Tuning a nanobody against a Jiangella DUF4265 protein

The target is a DUF4265 domain-containing protein from Jiangella sp. DSM 45060: MWARQLEESLFEICCIPFVVYDMALGDIVEASPSDHYTVLRTTRHSGRYTFRAYFGDTDHPAQAIYEQLTEAGALLEWSSPSLLAIDSADAAHAIFIAEFLGERASHGQLVYEKGFSEPLT

The starting nanobody, numbered sequentially rather than by an antibody scheme: QVQLQESGGGLVQAGGSLRLSCAASGTIFSINLMGWYRQAPGKERELVAGILSSGNTVYADSVKSRFTISRDNAKNTVYLQMNSLKPEDTAVYYCAALLKDFDSSFYWGQGTQVTVSS

Predicted complex (target, then binder):
Amino acid sequence: MWARQLEESLFEICCIPFVVYDMALGDIVEASPSDHYTVLRTTRHSGRYTFRAYFGDTDHPAQAIYEQLTEAGALLEWSSPSLLAIDSADAAHAIFIAEFLGERASHGQLVYEKGFSEPLT
Amino acid sequence: QVQLQESGGGLVQAGGSLRLSCAASGTIFSINLMGWYRQAPGKERELVAGILSSGNTVYADSVKSRFTISRDNAKNTVYLQMNSLKPEDTAVYYCAALLKDFDSSFYWGQGTQVTVSS
Repeated sequence: MWARQLEESLFEICCIPFVVYDMALGDIVEASPSDHYTVLRTTRHSGRYTFRAYFGDTDHPAQAIYEQLTEAGALLEWSSPSLLAIDSADAAHAIFIAEFLGERASHGQLVYEKGFSEPLT
Repeated sequence: QVQLQESGGGLVQAGGSLRLSCAASGTIFSINLMGWYRQAPGKERELVAGILSSGNTVYADSVKSRFTISRDNAKNTVYLQMNSLKPEDTAVYYCAALLKDFDSSFYWGQGTQVTVSS
């Protein structure tokens, strides 16, 4: 996970998180330098929301879905040929992206998870 | 194939109102969701408002309470009522639609210019 140091213990997240929950691109976090930069807390949320999508076949449906998500305004990062990290700009955008992902999941084209635990409002 | 045609853009003074329309034609019986995006000069395209398959609506924070998205299924038309317009709302507004089927991208209109003078 890439982050930019702002102060001794304050960092800005510069990538779309692949694994961790309740963290998004642009979040400001406090991390302990003495404990291998373990994240202690989020000090400021960017207002962005992360999803992760898993594909069964990366050749056909993954490329089309990638292009559609780009057209919908999402930022995207591949972790592997079948794992895509997805960044949405705000809560409204996240709800819109979740509707799109749900439609594709209903056709068996992917499985996705929310990278956040709080309901969108 | 679906075609989208926007209308209703134009020049308006700050505090004014405009109503954008997006008429859909072609094979539109499977539309999943529709939305309005905008792109200001030098900025990335952003979602402004969306109407989901459930009929629920979503709005970007910058336009919440000022803009209203609605759909007329009988006319296959989506509207964006824009009130209390600000110079920051100046952009090209694009209608977008996603079908329920996997085989299609988002369908986009050609855009309609909205210019809000101070």

Nothing here was tested at the bench; all structures and effects on binding are computed predictions.

Are L33I, F102Y and S105R, made together, deleterious to binding? No, they are predicted to be advantageous, and the variant becomes the parent, the best design so far. In CDR1, I33 rests against the target's F96 and E99 as leucine did. In CDR3, Y102 trades faint contact with the target's R104 and Q109 for faint contact with H107, while the longer R105 grazes F100 and R104 as well as Q68. These small shifts neither explain the gain nor single out a mutation.

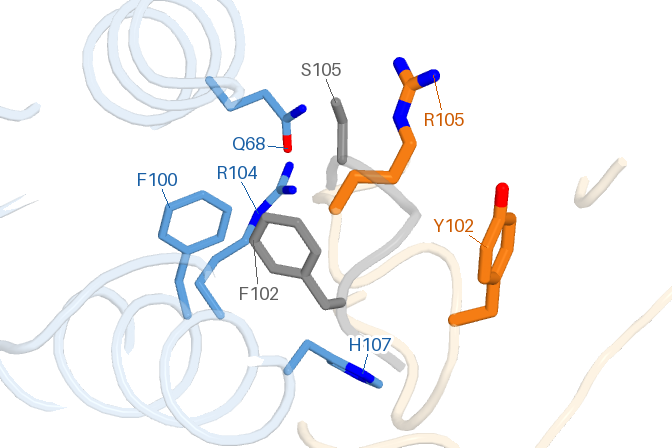
F102Y and S105R near target Q68, F100, R104 and H107, with the old binder overlaid on the new pose (old side chains gray, new orange, target blue). Here and below, any dashes link polar atoms that lie close in one sampled model; only those that persist from model to model count as bonds in the text.

Does combining G35Y, Y102F and F106Y help, hurt or do neither? It hurts badly in the prediction, leaving no reliable bound structure. In the parent, G35 of CDR1 just brushes the target's F96, Y102 grazes H107, and F106 of CDR3 nestles against A72, F96 and F100. A tyrosine may not fit where glycine was, but the three effects can't be separated.

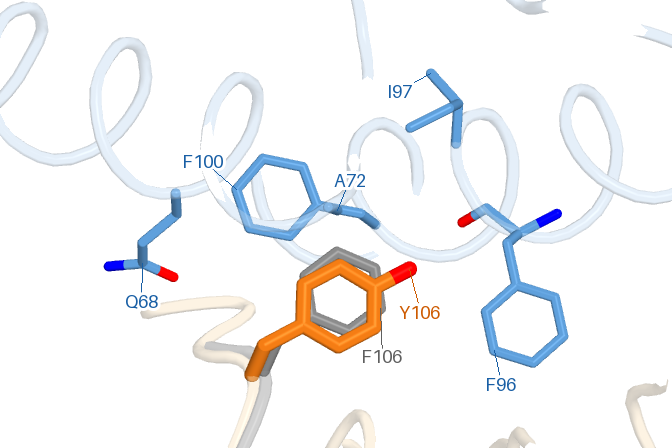
F106Y overlaid on the parent's pose, with target Q68, A72, F96, I97 and F100.

How does K100S stack up against the parent? Behind it on predicted binding. The CDR3 lysine lies against the target's E103, and serine hydrogen-bonds to that residue instead. The binder's D103 gains a backbone hydrogen bond to the target's R104, while framework W108 loses its bond to E71. A positive charge beside the glutamate may be worth more than the new bonds.

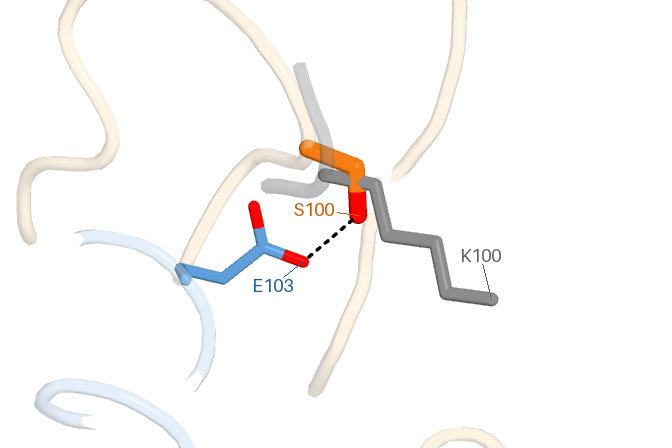
K100S beside target E103.

Is the trio G35D, Y59T and F106L a gain, a loss or neutral? A large predicted loss, with no dependable pose. Aspartate would put a charge beside the target's greasy F96, and leucine would remove the ring that meets A72, F96 and F100. Either could be costly. Y59, in CDR2, had only skimmed the target's A92.

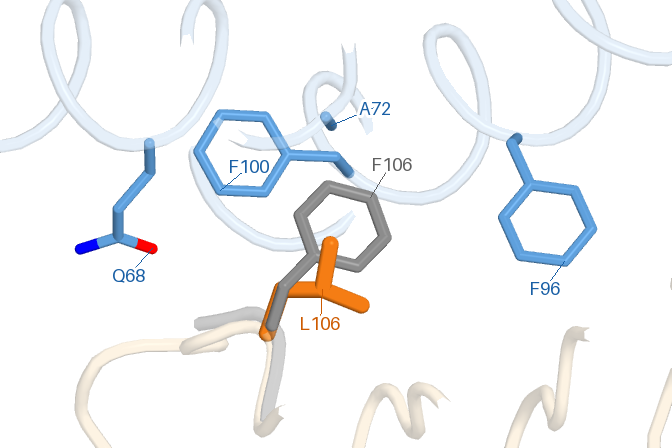
F106L overlaid on the parent's pose, with target Q68, A72, F96 and F100.

Would swapping the parent for the S104L variant improve our binder? No, the model sees a setback. This CDR3 serine touches the target's E103 and makes a backbone hydrogen bond to R104. Leucine keeps both and adds packing against R104, and the binder's L52 picks up E99. However, the binder's D101 loses its backbone bond to H107, suggesting that the extra bulk disturbs the loop.

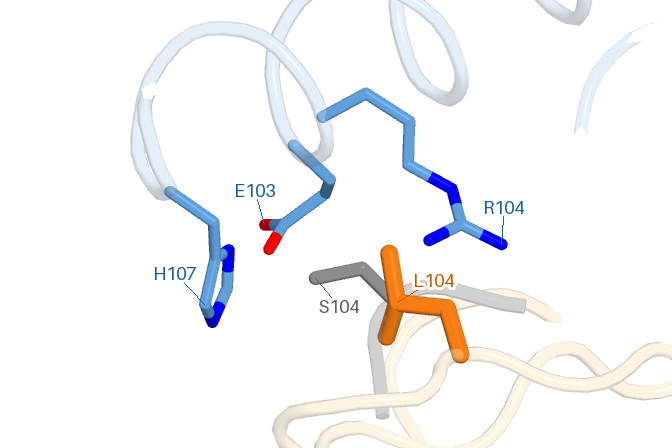
S104L with target E103, R104 and H107.

Is the combination of I33W, Y59R and S104T deleterious? Yes, severely so in the model, which cannot place the binder with confidence. Tryptophan is much larger than the isoleucine lying against the target's F96 and E99, arginine brings charge near A92, and threonine adds a branch beside E103. Crowding is plausible, though no single culprit is established.

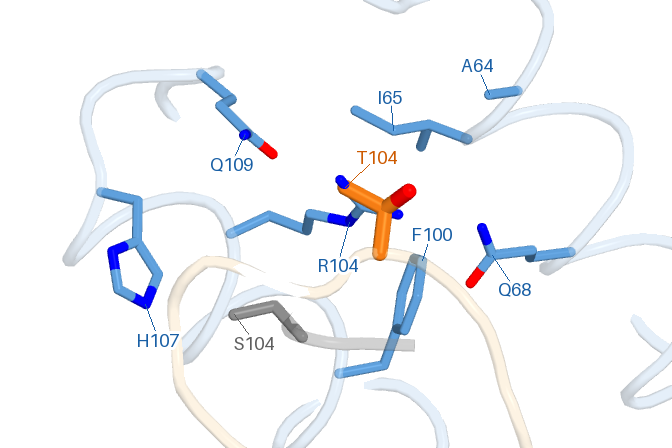
S104T overlaid on the parent's pose, with target A64, I65, Q68, F100, R104, H107 and Q109.

How should we rate Y59H, D101N and F106Y together? Neutral for predicted binding, so the parent stays. H59 skims the target's A92 as before. N101 keeps the backbone bond to H107 and adds one to E103, while Y106 keeps its packing and bonds to the backbone of F96. The binder's V58 shifts from I95 to F96, and its D61 gains a backbone bond to the target's D90, at the price of bringing like charges together. F106Y is tolerable here, which points suspicion for the second round toward G35Y.

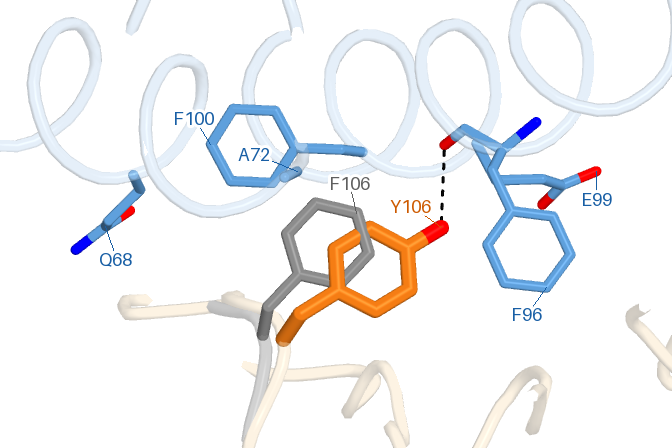
F106Y with target Q68, A72, F96, E99 and F100.

Where does a variant with I33F, Y59R and D101A stand against the parent? Far behind in the prediction, without a credible complex. Phenylalanine adds bulk against the target's F96 and E99, and alanine trims the residue whose backbone bonds to H107. Both variants with an aromatic at binder position 33 also carry Y59R near A92, so either change could be responsible.

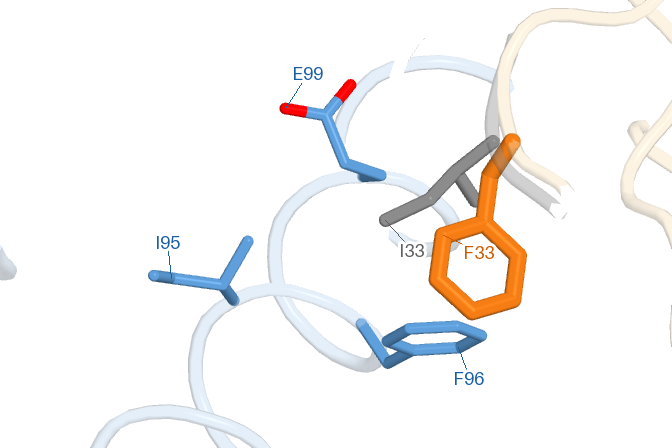
I33F overlaid on the parent's pose, with target I95, F96 and E99.

Does G50Y count as a gain, a loss or neutral? It is a large predicted loss, and this mutation alone is enough to leave the pose uncertain. G50, in CDR2, makes only glancing contact with the target's F96. The likely reading is that having no side chain leaves room for that ring, and tyrosine takes the room away.

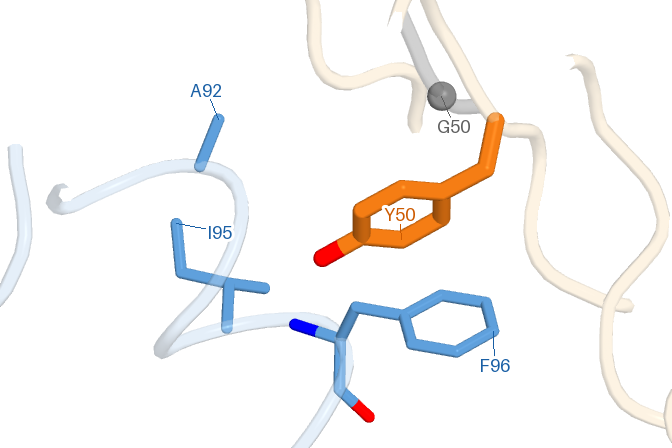
G50Y with target A92, I95 and F96.

Would trading the parent for S104A be an improvement? No, it is predicted to be a lateral move, and it is not kept. Alanine preserves the contact with the target's E103 and the backbone bond to R104, and the binder's Y102 now leans on Q109. The serine hydroxyl appears dispensable when its replacement is small.

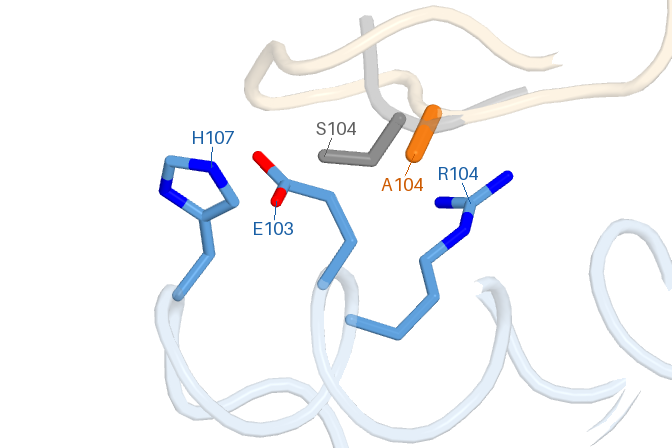
S104A with target E103, R104 and H107.

Is S104Y deleterious to binding? Yes, and by a wide predicted margin. Where serine met the target's E103 and R104, tyrosine also reaches H107 and Q109 and hydrogen-bonds to H107. But as with leucine, the binder's L52 picks up E99 and its D101 loses the backbone bond to H107. A large residue here seems to win contacts at the expense of the loop's fit.

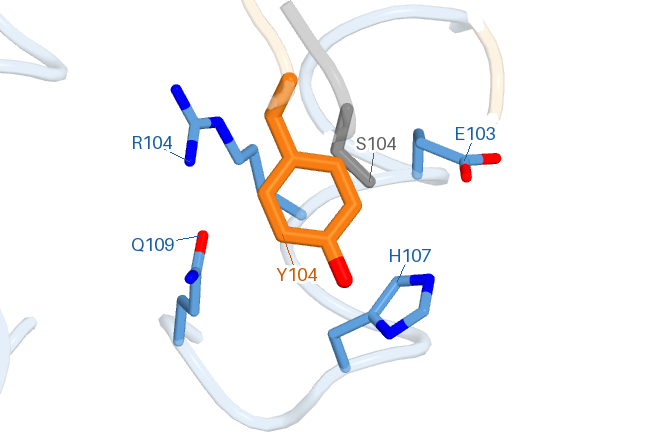
S104Y with target E103, R104, H107 and Q109.

Do L52Y, L99F and F106H help, hurt or make no difference? They are predicted to hurt heavily, and no trustworthy pose emerges. L52 in CDR2 had rested on the target's I95, while L99 in CDR3 scarcely reached E103. Both grow, and the ring against the target's A72, F96 and F100 becomes smaller and more polar. Any of these could spoil the fit.

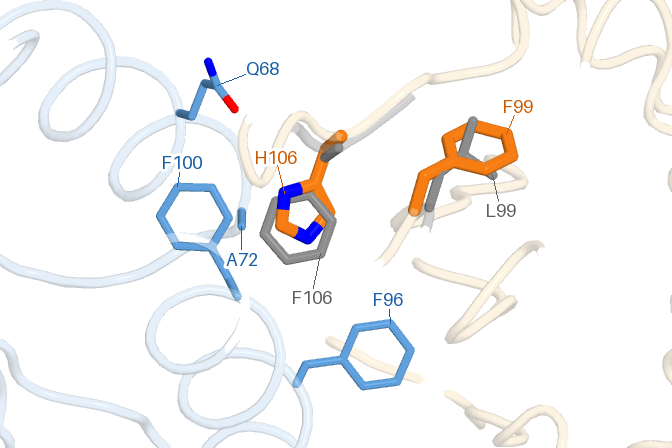
F106H and L99F overlaid on the parent's pose, with target Q68, A72, F96 and F100.

How does D101S compare with the parent? It comes out ahead on predicted binding and becomes the new parent. Serine keeps the backbone bond to the target's H107 and adds one to E103. Removing a negative charge near that glutamate may let the loop settle closer. Asparagine also shed the charge and made those bonds without a net gain, so either serine's small size matters or asparagine's companion mutations masked a benefit.

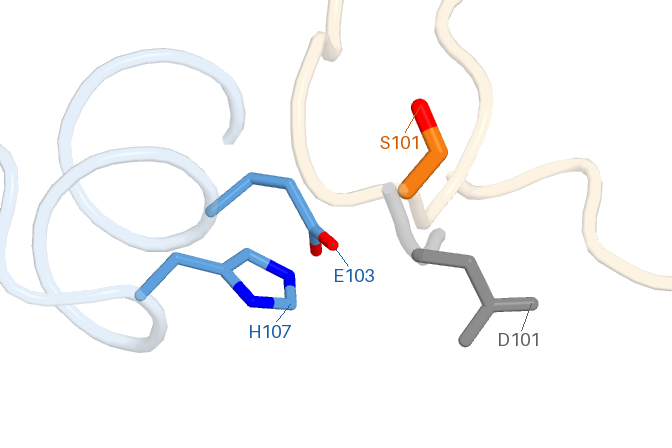
D101S with target E103 and H107.

Is G35A a gain, a loss or neutral? A predicted loss. The added methyl turns a faint touch on the target's F96 into real packing, and the binder's F106 gains contact with Q68, but its N32 loses a hydrogen bond to E99. Even this small addition may push the surfaces out of alignment, consistent with the poor showing of variants carrying larger residues here.

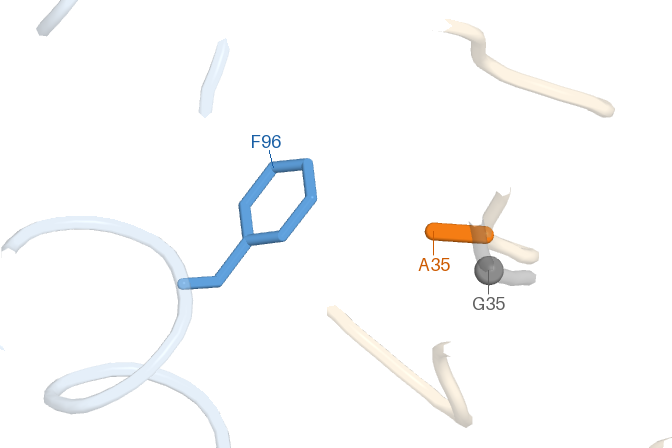
G35A beside target F96.

Would a variant with I33P, K100G and S101D improve on the parent? No, it is a predicted setback. Proline keeps contact with the target's E99 but gives up F96, glycine only grazes E103 and H107, and aspartate drops the backbone bond to E103. The binder's L52 and S53 gain contacts with E99, while N32, Y102 and R105 lose theirs with E99, H107 and Q68, respectively. The result fits earlier evidence for K100 and S101, without isolating proline's effect.

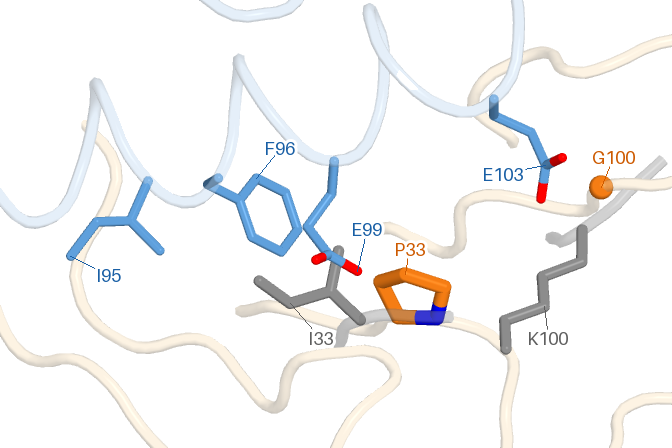
I33P and K100G with target I95, F96, E99 and E103.

Are G35R, G50F and R105Y deleterious together? Yes, strongly in the prediction, with no convincing bound arrangement. Both glycines bordering the target's F96 acquire large side chains, and the arginine lying against Q68 is replaced. Crowding around F96 is the likeliest cause, given the single mutations at those glycines.

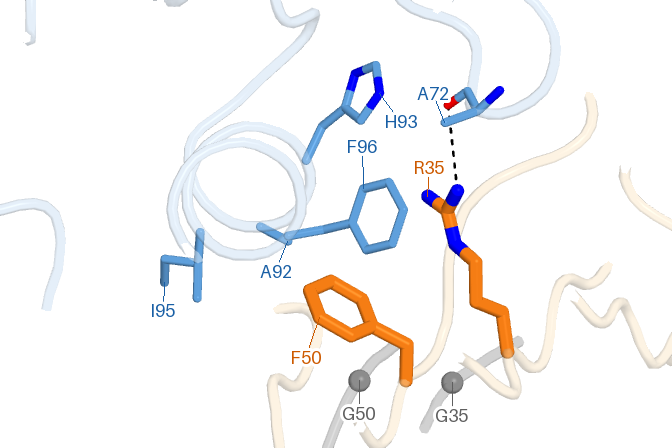
G50F and G35R with target A72, A92, H93, I95 and F96.

The best design overall carries L33I, D101S, F102Y and S105R. It is predicted to bind far better than the start, with moderate confidence in the modelled interface.

Its sequence is: QVQLQESGGGLVQAGGSLRLSCAASGTIFSINIMGWYRQAPGKERELVAGILSSGNTVYADSVKSRFTISRDNAKNTVYLQMNSLKPEDTAVYYCAALLKSYDSRFYWGQGTQVTVSS

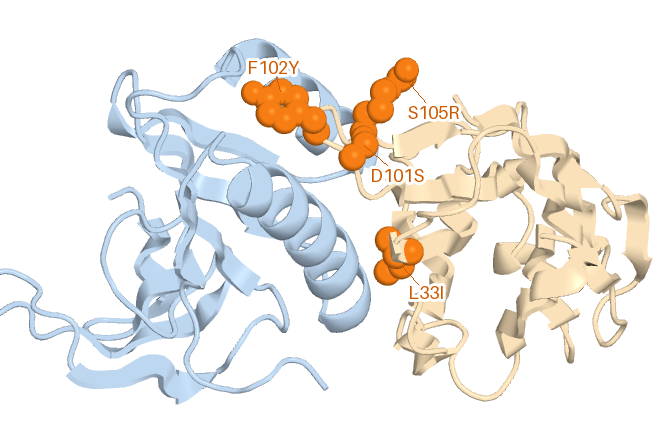
The final complex, with the target pale blue, the binder pale orange and side chains that differ from the start as orange spheres.

The predictions favor a binder that surrounds the target's F96 and its helical neighbors A72, A92, I95 and F100 with hydrophobic side chains. Binder residues I33, Y37, L47, L52, V58, L98 and F106 supply that surface, with tyrosine also tolerated at 106 in one combination. Glycines at 35 and 50 appear to leave F96 the space it needs.

Around that core, the model favors hydrogen bonds from the binder's N32 to the target's E99, from Y37 to the backbone of A72, and from W108 to E71. Along the target's E103, R104 and H107, it prefers lysine at binder position 100, serine over aspartate at 101, and serine or alanine at 104, with backbone bonds holding the loop. Y102 and R105 reach the target's H107 and Q68, though their individual worth is untested. It disfavors filling either glycine position, shortening K100 or putting bulk at 104, even when the change creates new contacts.